Recognition of a HEPN Domain-Containing Protein by a Helical Minibinder

The site on this HEPN domain-containing protein posed a problem of mixed chemistry. Its largely helical surface set phenylalanine, methionine and isoleucine among charged and hydroxyl-bearing side chains, so a binder had to cover nonpolar patches without leaving buried polar groups unpaired.

Target sequence: MRAVNWYIKQGQLAKDNSYKNLANKFLQKARQNLITMSILSELNDNKKARNLLKTPKNYDSNEWVVITGYYAMYTAAISLLAKIGYRSKNHTATLCVLEEFFVKKKILDEDILMLLKSAMFHKEEIEKLSDARHKREIAQYSITKQTTKTIAEKIKKDAYAFIDKCEEIIEND

Starting minibinder, 79 residues: SLERVFELMDRLREAESEPEAIRILFEGISAARDWAFEADDEGEGDDRAERRIKYARDGLVPLLYEIAFERVEELRAAQ

This is the structural model for those sequences.
């Protein structure tokens, strides 16, 4: 991972003190995304909800649980960057700031940052599987459905833990 | 480590059931992810971490899925 100044020179990261006023707004947006994720997760297991919403029999929301959980976590990460006056354009620049100014300063545990890194990795995995599913569809569908479910269960747990920690960091300053 | 990813590929080729193959597949994907995010830059090239992430995402994970697809086809044909 490159130094913070490299990302600034590339235009992928900017120092902007006015951005500090947005930290709580980003955190609230992260909480709203978490609610959306939770609703989608409930739809997988709740027959009454599926019937009320007329959900197709073969619809599986686990892919969207992964996607919305990732966006919840990433938005919470953006709230941490905003708190120290940084604006980021991409995931790598965001991780760089989190490493340099939160993990190295012992404000954020390396294990907690790994929850976000894992979500970033698996979100891209799910998107690639969605794009490639037309080959060997029957066998691929069965296997990718099971891995997507496992990833969704992990993301659901990790998103709550990550965002709770981000909220703690923001509210204690 | 990268060595653990290849070990898991070998185990995946020998999985004895579809549930076992799926468990090993997820372990392999997780190992590839963990290798990609190992923090140490060993002093060569500033973009090594980005290259690792691309290699895991575009090489290792697709290969793990292909091995799993082939093994599950073998197991289904044996039933």
């Amino acid at each position: 991972m490159r130094a913070v100044n490299w990302y600034i020179k590339q235009g992928q990261l900017a120092k902007d003190n006015s951005y500090k006023n947005l930290a709580n707004k980003f955190l609230q947006k992260a909480r709203q995304n978490l609610i959306t994720m939770s609703i989608l997760s409930e739809l997988n297991d709740n027959k009454k909800a599926r019937n009320l919403l007329k959900t197709p029999k073969n619809y599986d929301s686990n892919e969207w649980v992964v996607i919305t959980g990732y966006y919840a976590m990433y938005t919470a990460a953006i709230s941490l960057l905003a708190k120290i006056g940084y604006r980021s354009k991409n995931h790598t620049a965001t991780l760089c700031v989190l490493e340099e100014f939160f993990v190295k300063k012992k404000i954020l545990d390396e294990d907690i940052l790994m929850l976000l890194k894992s979500a970033m990795f698996h979100k891209e995995e799910i998107e690639k599987l969605s794009d490639a599913r037309h080959k060997r569809e029957i066998a691929q569908y069965s296997i990718t459905k099971q891995t997507t479910k496992t990833i969704a269960e992990k993301i659901k747990k990790d998103a709550y833990a990550f965002i709770d920690k981000c909220e703690e960091i923001i509210e204690n300053d | 480590s990268l060595e653990r990813v290849f070990e898991l590929m070998d185990r995946l080729r020998e999985a004895e059931s579809e549930p076992e193959a799926i468990r090993i597949l997820f372990e392999g994907i997780s190992a590839a992810r963990d290798w990609a995010f190992e923090a140490d830059d060993e002093g060569e090239g500033d973009d090594r971490a980005e290259r690792r992430i691309k290699y895991a995402r575009d090489g290792l994970v697709p290969l793990l899925y292909e091995i799993a697809f082939e093994r599950v086809e073998e197991l289904r044909a044996a039933q």

The binder met the site with its second and third helices, which stretched from target Met114 and Phe121 to target Ile143 and Thr147. Each variant was made from the best design so far and compared with it. All structures and binding effects were computed, not measured, and may be mistaken.

1. The interface predicted for A56P+R76K was far worse than that of the starting design. In binder helix 3, Ala56 had rested against target Phe121, and Arg76 had hydrogen-bonded to target Ser142. The variant could not be placed reliably. Proline may have distorted the helix, although the shorter reach of lysine could also have mattered.

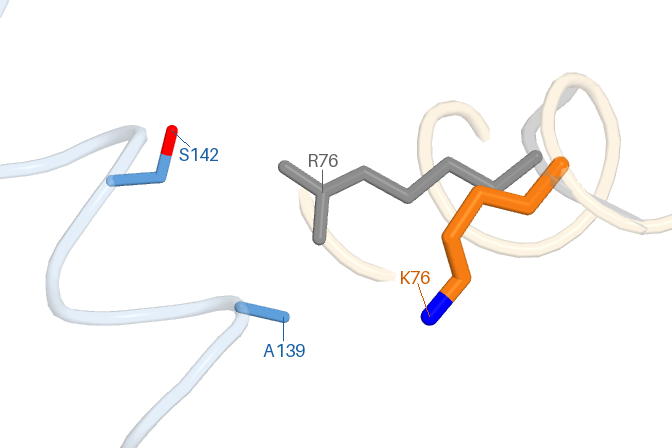
R76K is overlaid on the earlier pose near target Ala139 and Ser142, with the old side chain gray, the new one orange and target residues blue. Only one of the repeated predictions is pictured each time, with dashes for its possible hydrogen bonds; only those that persist from model to model count as bonds in the text.

2. With E18Q+E66I, recognition of the target was expected to deteriorate sharply. Glu18, in binder helix 2, had hydrogen-bonned to target Ser142, whereas Glu66 in helix 3 had no lasting contact. No dependable binding mode emerged. A neutral amide may have been a weaker partner for serine, or isoleucine may have suited an exposed position poorly.

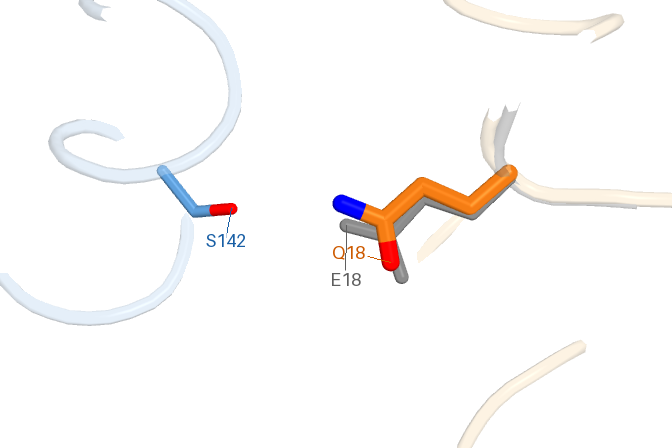
E18Q is overlaid on the earlier pose beside target Ser142.

3. As a result of F37E+D47E, much predicted affinity was lost. Phe37, in binder helix 2, had lain against target Met114, Lys117 and Phe121, while Asp47 in helix 3 only grazed target Arg2. The new arrangement was uncertain, but a carboxylate would plausibly be costly to bury where the aromatic ring had been.

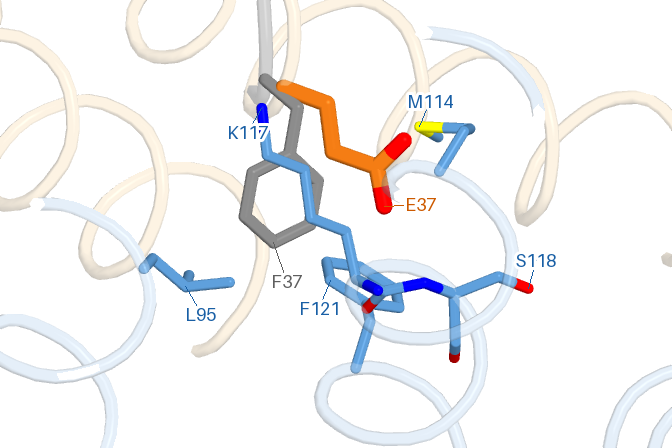
F37E is overlaid on the earlier pose near target Met114, Lys117 and Phe121.

4. The variant E18M+I22K was a predicted regression from the best design so far. In binder helix 2, methionine could not reproduce the hydrogen bond from Glu18 to target Ser142, and lysine put a charge where Ile22 had leaned on target Gln146. Either might explain the loss, as the new contacts remained unresolved.

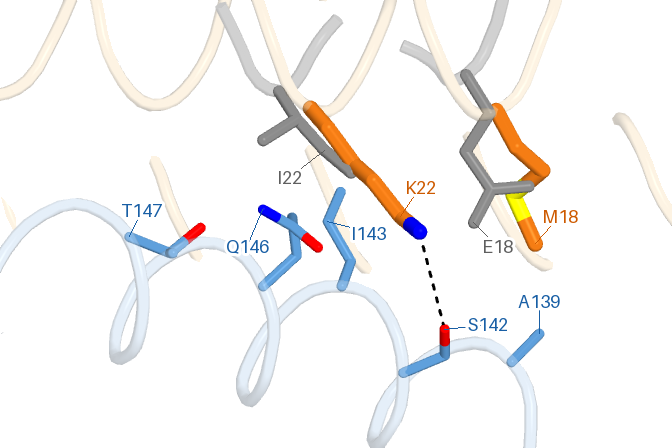
I22K+E18M is shown with target Ser142, Ile143, Gln146 and Thr147.

5. The modelled interface for D34E+F37D was much poorer than that of the best design so far. In binder helix 2, Asp34 had merely brushed target Met114, whereas Phe37 had covered it along with target Lys117 and Phe121. The variant found no convincing position, perhaps because a short, charged aspartate could not cover that patch.

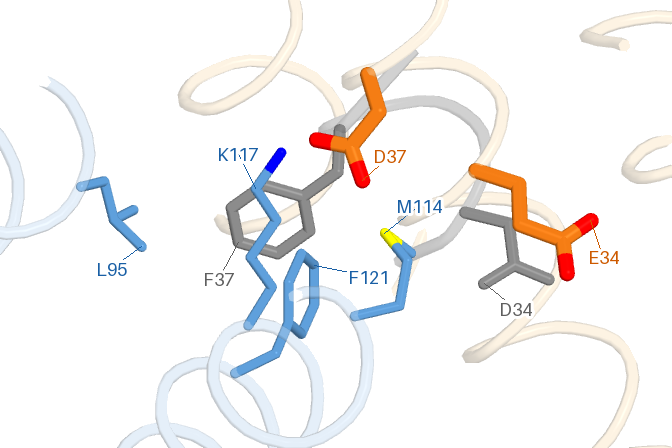
F37D+D34E is shown with target Leu95, Met114, Lys117 and Phe121.

6. With A56V+R57Y, recognition was predicted to deteriorate. Arg57, in binder helix 3, had lain along target Glu124 and Lys128, forming a salt bridge with the glutamate. Tyrosine could not supply that charge, and branched valine may have crowded target Phe121 where binder Ala56 had fitted. The model was too uncertain to separate these explanations.

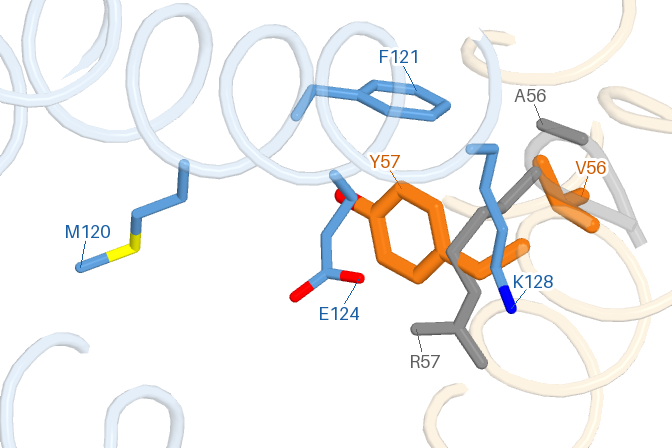
R57Y+A56V is shown with target Phe121, Glu124 and Lys128.

7. Through F37Q+A56N, computed affinity fell steeply. Binder Phe37 and Ala56 had approached target Phe121 from different helices, and both now became polar amides. No reliable complex was obtained, possibly because the target's ring had lost two nonpolar neighbours at once.

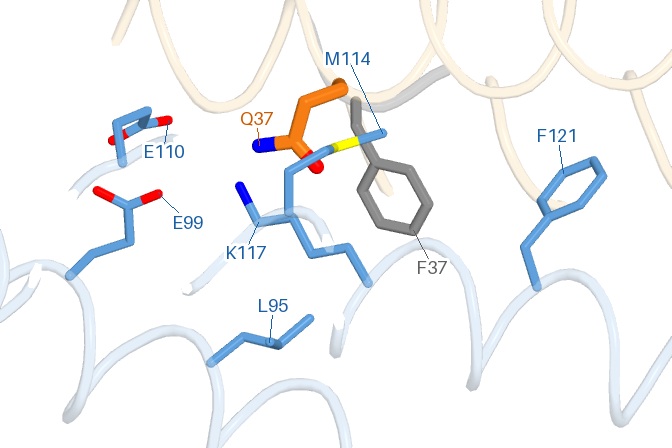
F37Q is overlaid on the earlier pose near target Met114, Lys117 and Phe121.

8. The variant E50D+F69Y was a predicted improvement on the starting design, and both replacements were carried forward. In binder helix 3, Tyr69 lay against target Gln140, Ile143 and Thr144, just as phenylalanine had. Binder Asp50 gave up the marginal contacts of glutamate with target Tyr7 and Thr92. A hydroxyl may have suited the ring's partly polar surroundings, but no new hydrogen bond appeared, and neither replacement could be credited alone.

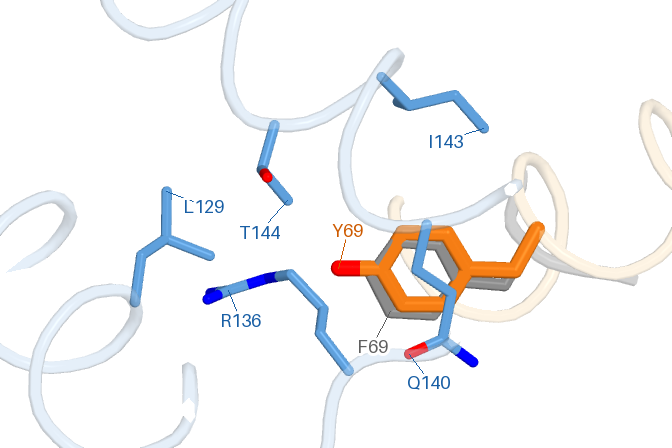
F69Y is shown with target Arg136, Gln140, Ile143 and Thr144.

9. The interface computed for F26L+F37Q was far worse than that of the best design so far. In binder helix 2, Phe26 had covered target Thr150 and Ile151, whereas leucine met Thr147 and Thr150. Binder Gln37 kept target Met114 and Lys117 but lost Phe121. The disturbance seemed to spread: binder Arg33 lost its contact with target Met114 and its hydrogen bond to Ser118, and binder Tyr65 no longer pressed against target Glu125.

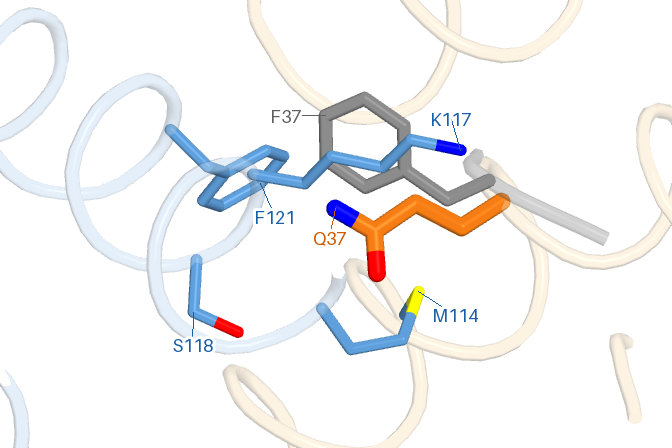
F37Q is shown with target Met114, Lys117, Ser118 and Phe121.

10. With F26E+F37N, recognition was expected to weaken. Binder Glu26 gained a hydrogen bond to target Thr150, binder Asn37 gained one to the backbone of target Lys117, and binder Arg57 settled against the like-charged target Lys128. However, the two rings' contacts with target Ile151 and Phe121 disappeared, binder Ile29 left target Glu125, and binder Arg33 again lost its links to target Met114 and Ser118. The added hydrogen bonds apparently did not repay these losses.

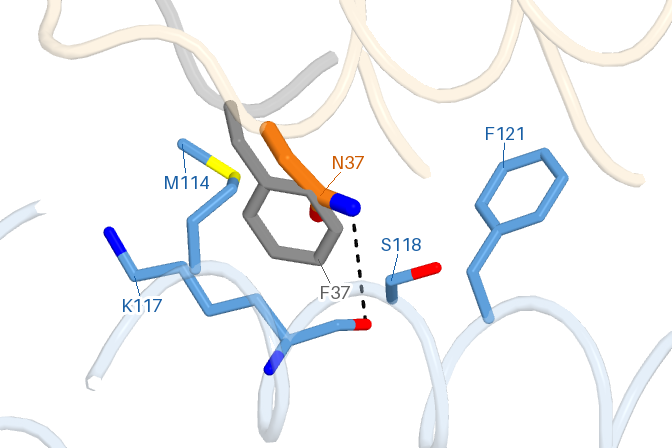
F37N is shown with target Met114, Lys117, Ser118 and Phe121.

11. As a result of A56R+E73Q, predicted affinity dropped greatly. In binder helix 3, glutamine removed the charge of Glu73 near target Glu137, in principle easing a repulsion. Arginine, however, put a long, charged chain where binder Ala56 had met target Phe121. That seemed the likelier cause, although the variant had no trustworthy placement.

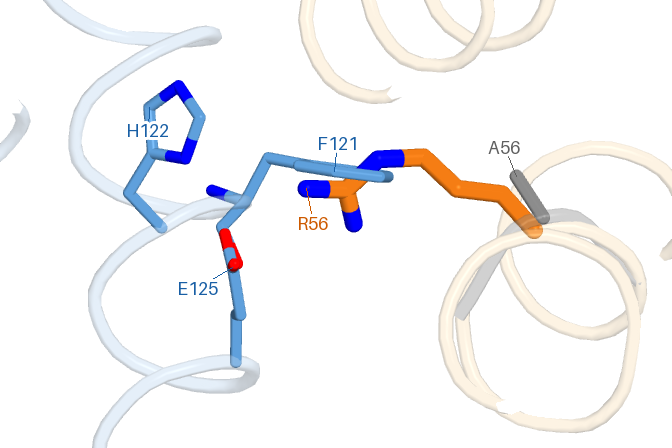
A56R is overlaid on the earlier pose near target Phe121, His122 and Glu125.

12. The variant R57Y+A68L was a large regression in modelled binding. Binder Arg57 had touched target Phe121, paired with Glu124 and made a backbone hydrogen bond with Lys128, while binder Ala68, further along helix 3, scarcely reached target Ile143. The new complex was poorly defined. Loss of the salt bridge and crowding by leucine were both plausible causes.

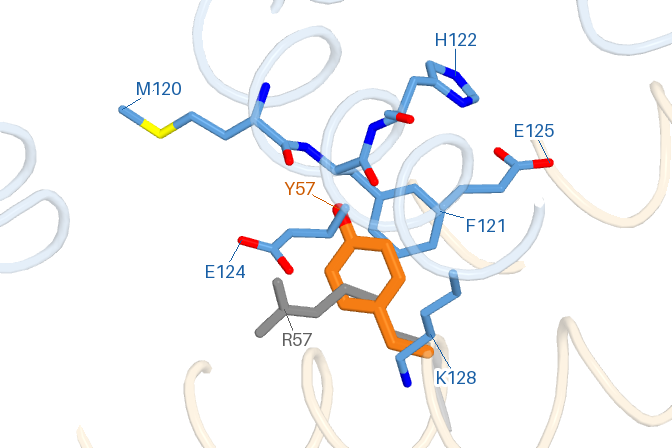
R57Y is overlaid on the earlier pose near target Phe121, Glu124 and Lys128.

13. The predicted interface for F37L+R57Y fell far below that of the best design so far. Leucine kept binder position 37 nonpolar but offered no flat ring to target Met114, Lys117 and Phe121, and tyrosine again removed the charged partner of target Glu124. With no settled binding mode and two contacts altered, the tolerance for leucine remained unknown.

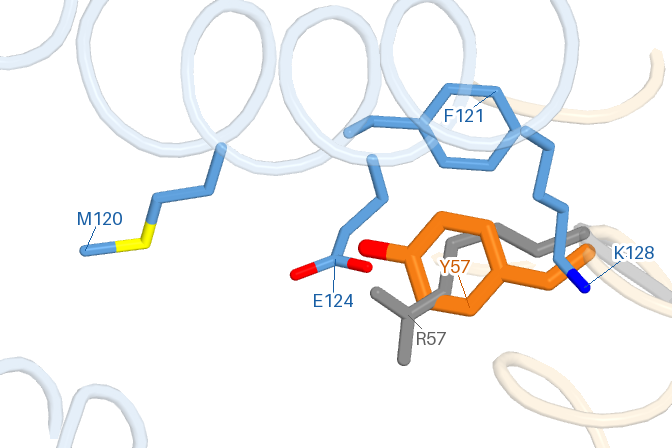
R57Y is shown with target Met120, Phe121, Glu124 and Lys128.

14. With F6Y+G43S, recognition was predicted to improve, and both replacements were kept. Neither binder position 6 in helix 1 nor position 43 in a loop held a steady target contact, before or after. The only new interaction, binder Arg57 nearing the like charge of target Lys128, did not explain the gain. Serine might have restrained the loop, since it is less flexible than glycine.

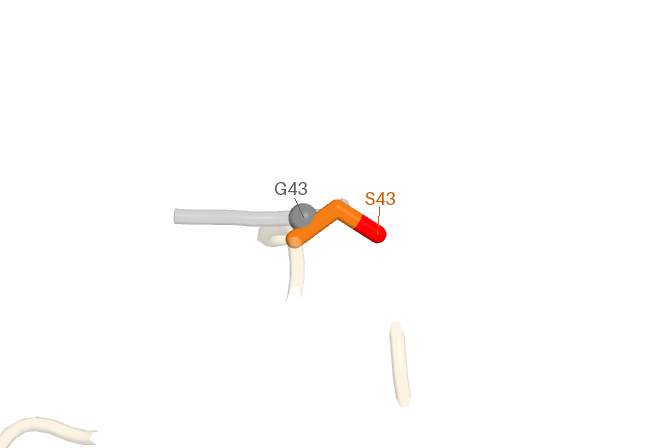
G43S is shown with no target residue close enough to be drawn.

15. Through E14A+E73A, computed affinity was gained, and this variant became the best design so far. Binder Glu14 in helix 1 and Glu73 in helix 3 had no persistent target contacts at this stage, nor did the alanines, so the contacts offered no explanation. Reduced negative charge or alanine's preference for helices may have contributed.

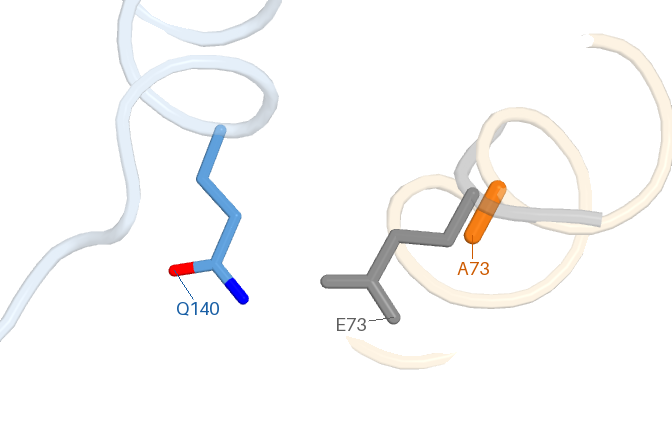
E73A is shown with target Gln140.

16. The variant I29L+A56Y was a severe predicted regression. Binder position 29, in helix 2, moved from target Glu125 to Phe121, while binder position 56 left Phe121 to lie against Glu125 and hydrogen-bond to it. The whole binder sat differently, suggesting that the earlier arrangement could not accommodate the bulky tyrosine, the differently branched leucine, or both.

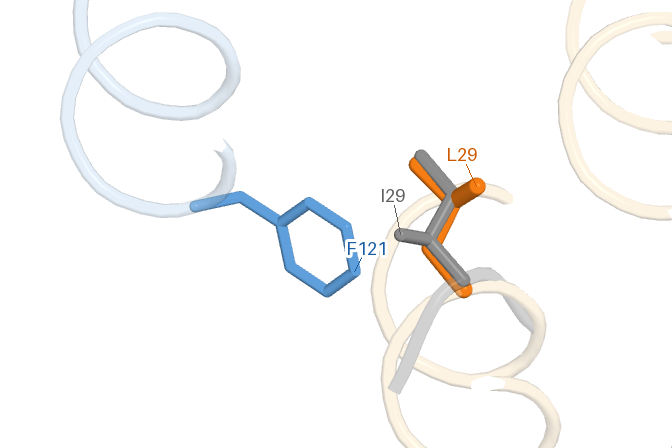
I29L is shown beside target Phe121, with the old binder overlaid on the new pose.

17. The interface modelled for R33Y+F37M was much worse than that of the best design so far. In binder helix 2, Tyr33 still touched target Phe121 and His122 but lacked arginine's hydrogen bonds to Ser118 and His122 and its reach to Met114. Binder Met37 retained the ring's former neighbours, yet binder Ala56 and Val61 lost contact with target Phe121. Together, the replacements appeared to loosen the fit around that residue.

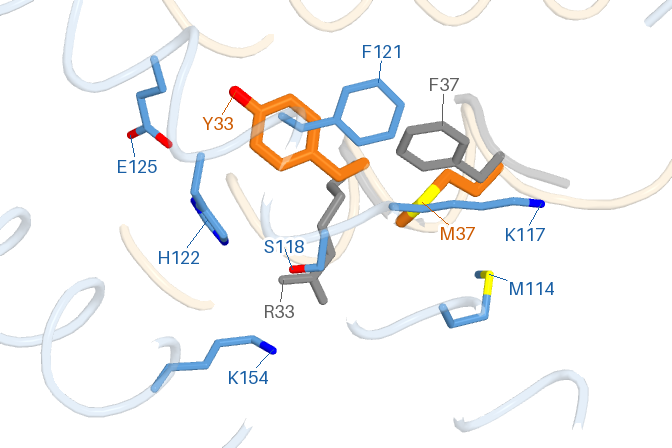
R33Y+F37M is shown with target Met114, Lys117, Ser118, Phe121 and His122.

18. With I29N+A68D, recognition was expected to deteriorate greatly. Binder Ile29 had rested against target Glu125, and binder Ala68 had lain at the edge of target Ile143. The variant could not be positioned with confidence. Asparagine may have sacrificed nonpolar contact, while aspartate would have brought a charge beside a hydrocarbon side chain.

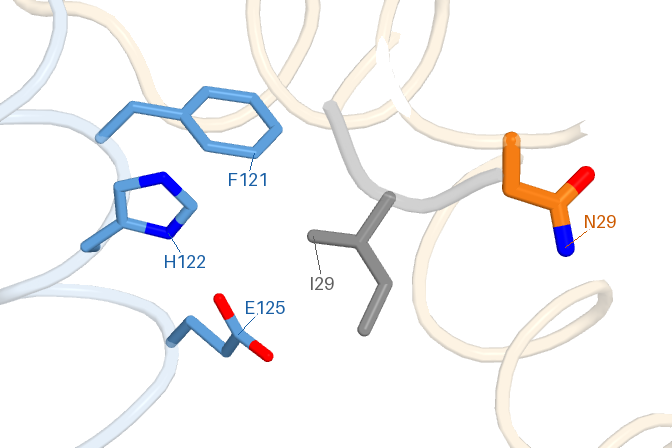
I29N is overlaid on the earlier pose near target Phe121, His122 and Glu125.

The best design overall carried F6Y+E14A+G43S+E50D+F69Y+E73A. Its predicted binding was far better than that of the starting design, and its interface was modelled with confidence.

Final sequence: SLERVYELMDRLRAAESEPEAIRILFEGISAARDWAFEADDESEGDDRADRRIKYARDGLVPLLYEIAYERVAELRAAQ

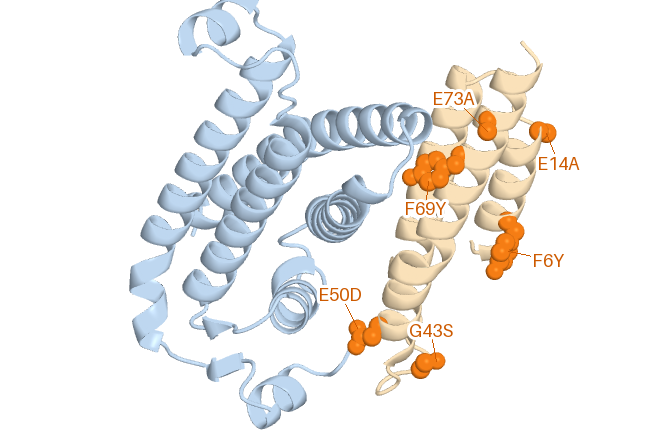
The final complex is shown with the target pale blue, the binder pale orange and the side chains that differ from the start as orange spheres.

The predictions favored a binder that surrounded target Phe121 with an aromatic Phe37, a small Ala56, a nonpolar Val61 and a long Arg33, which also hydrogen-bonded to target Ser118 and His122. In the middle of the site, binder Ile29 and Tyr65 met target Glu125, the tyrosine hydrogen-bonding to it and to Thr147. Binder Arg57 lay along target Glu124, while binder Asp58 and Asp47 formed salt bridges with target Lys128 and Arg2, respectively. Further along, the aliphatic and aromatic side chains of binder Ile22, Leu25, Phe26, Tyr69 and Val72 covered the target from Gln140 to Ile151, and binder Glu18 hydrogen-bonded to target Ser142.

The predictions disfavored every variant that removed the binder's ring at 26 or 37, enlarged Ala56, exchanged Arg33 or Arg57 for tyrosine, or replaced Glu18 or Ile29, although replacements always came in pairs and individual blame remained an inference. They favored keeping that core intact, retaining an aromatic ring at binder position 69, and making modest changes outside the main contact surface.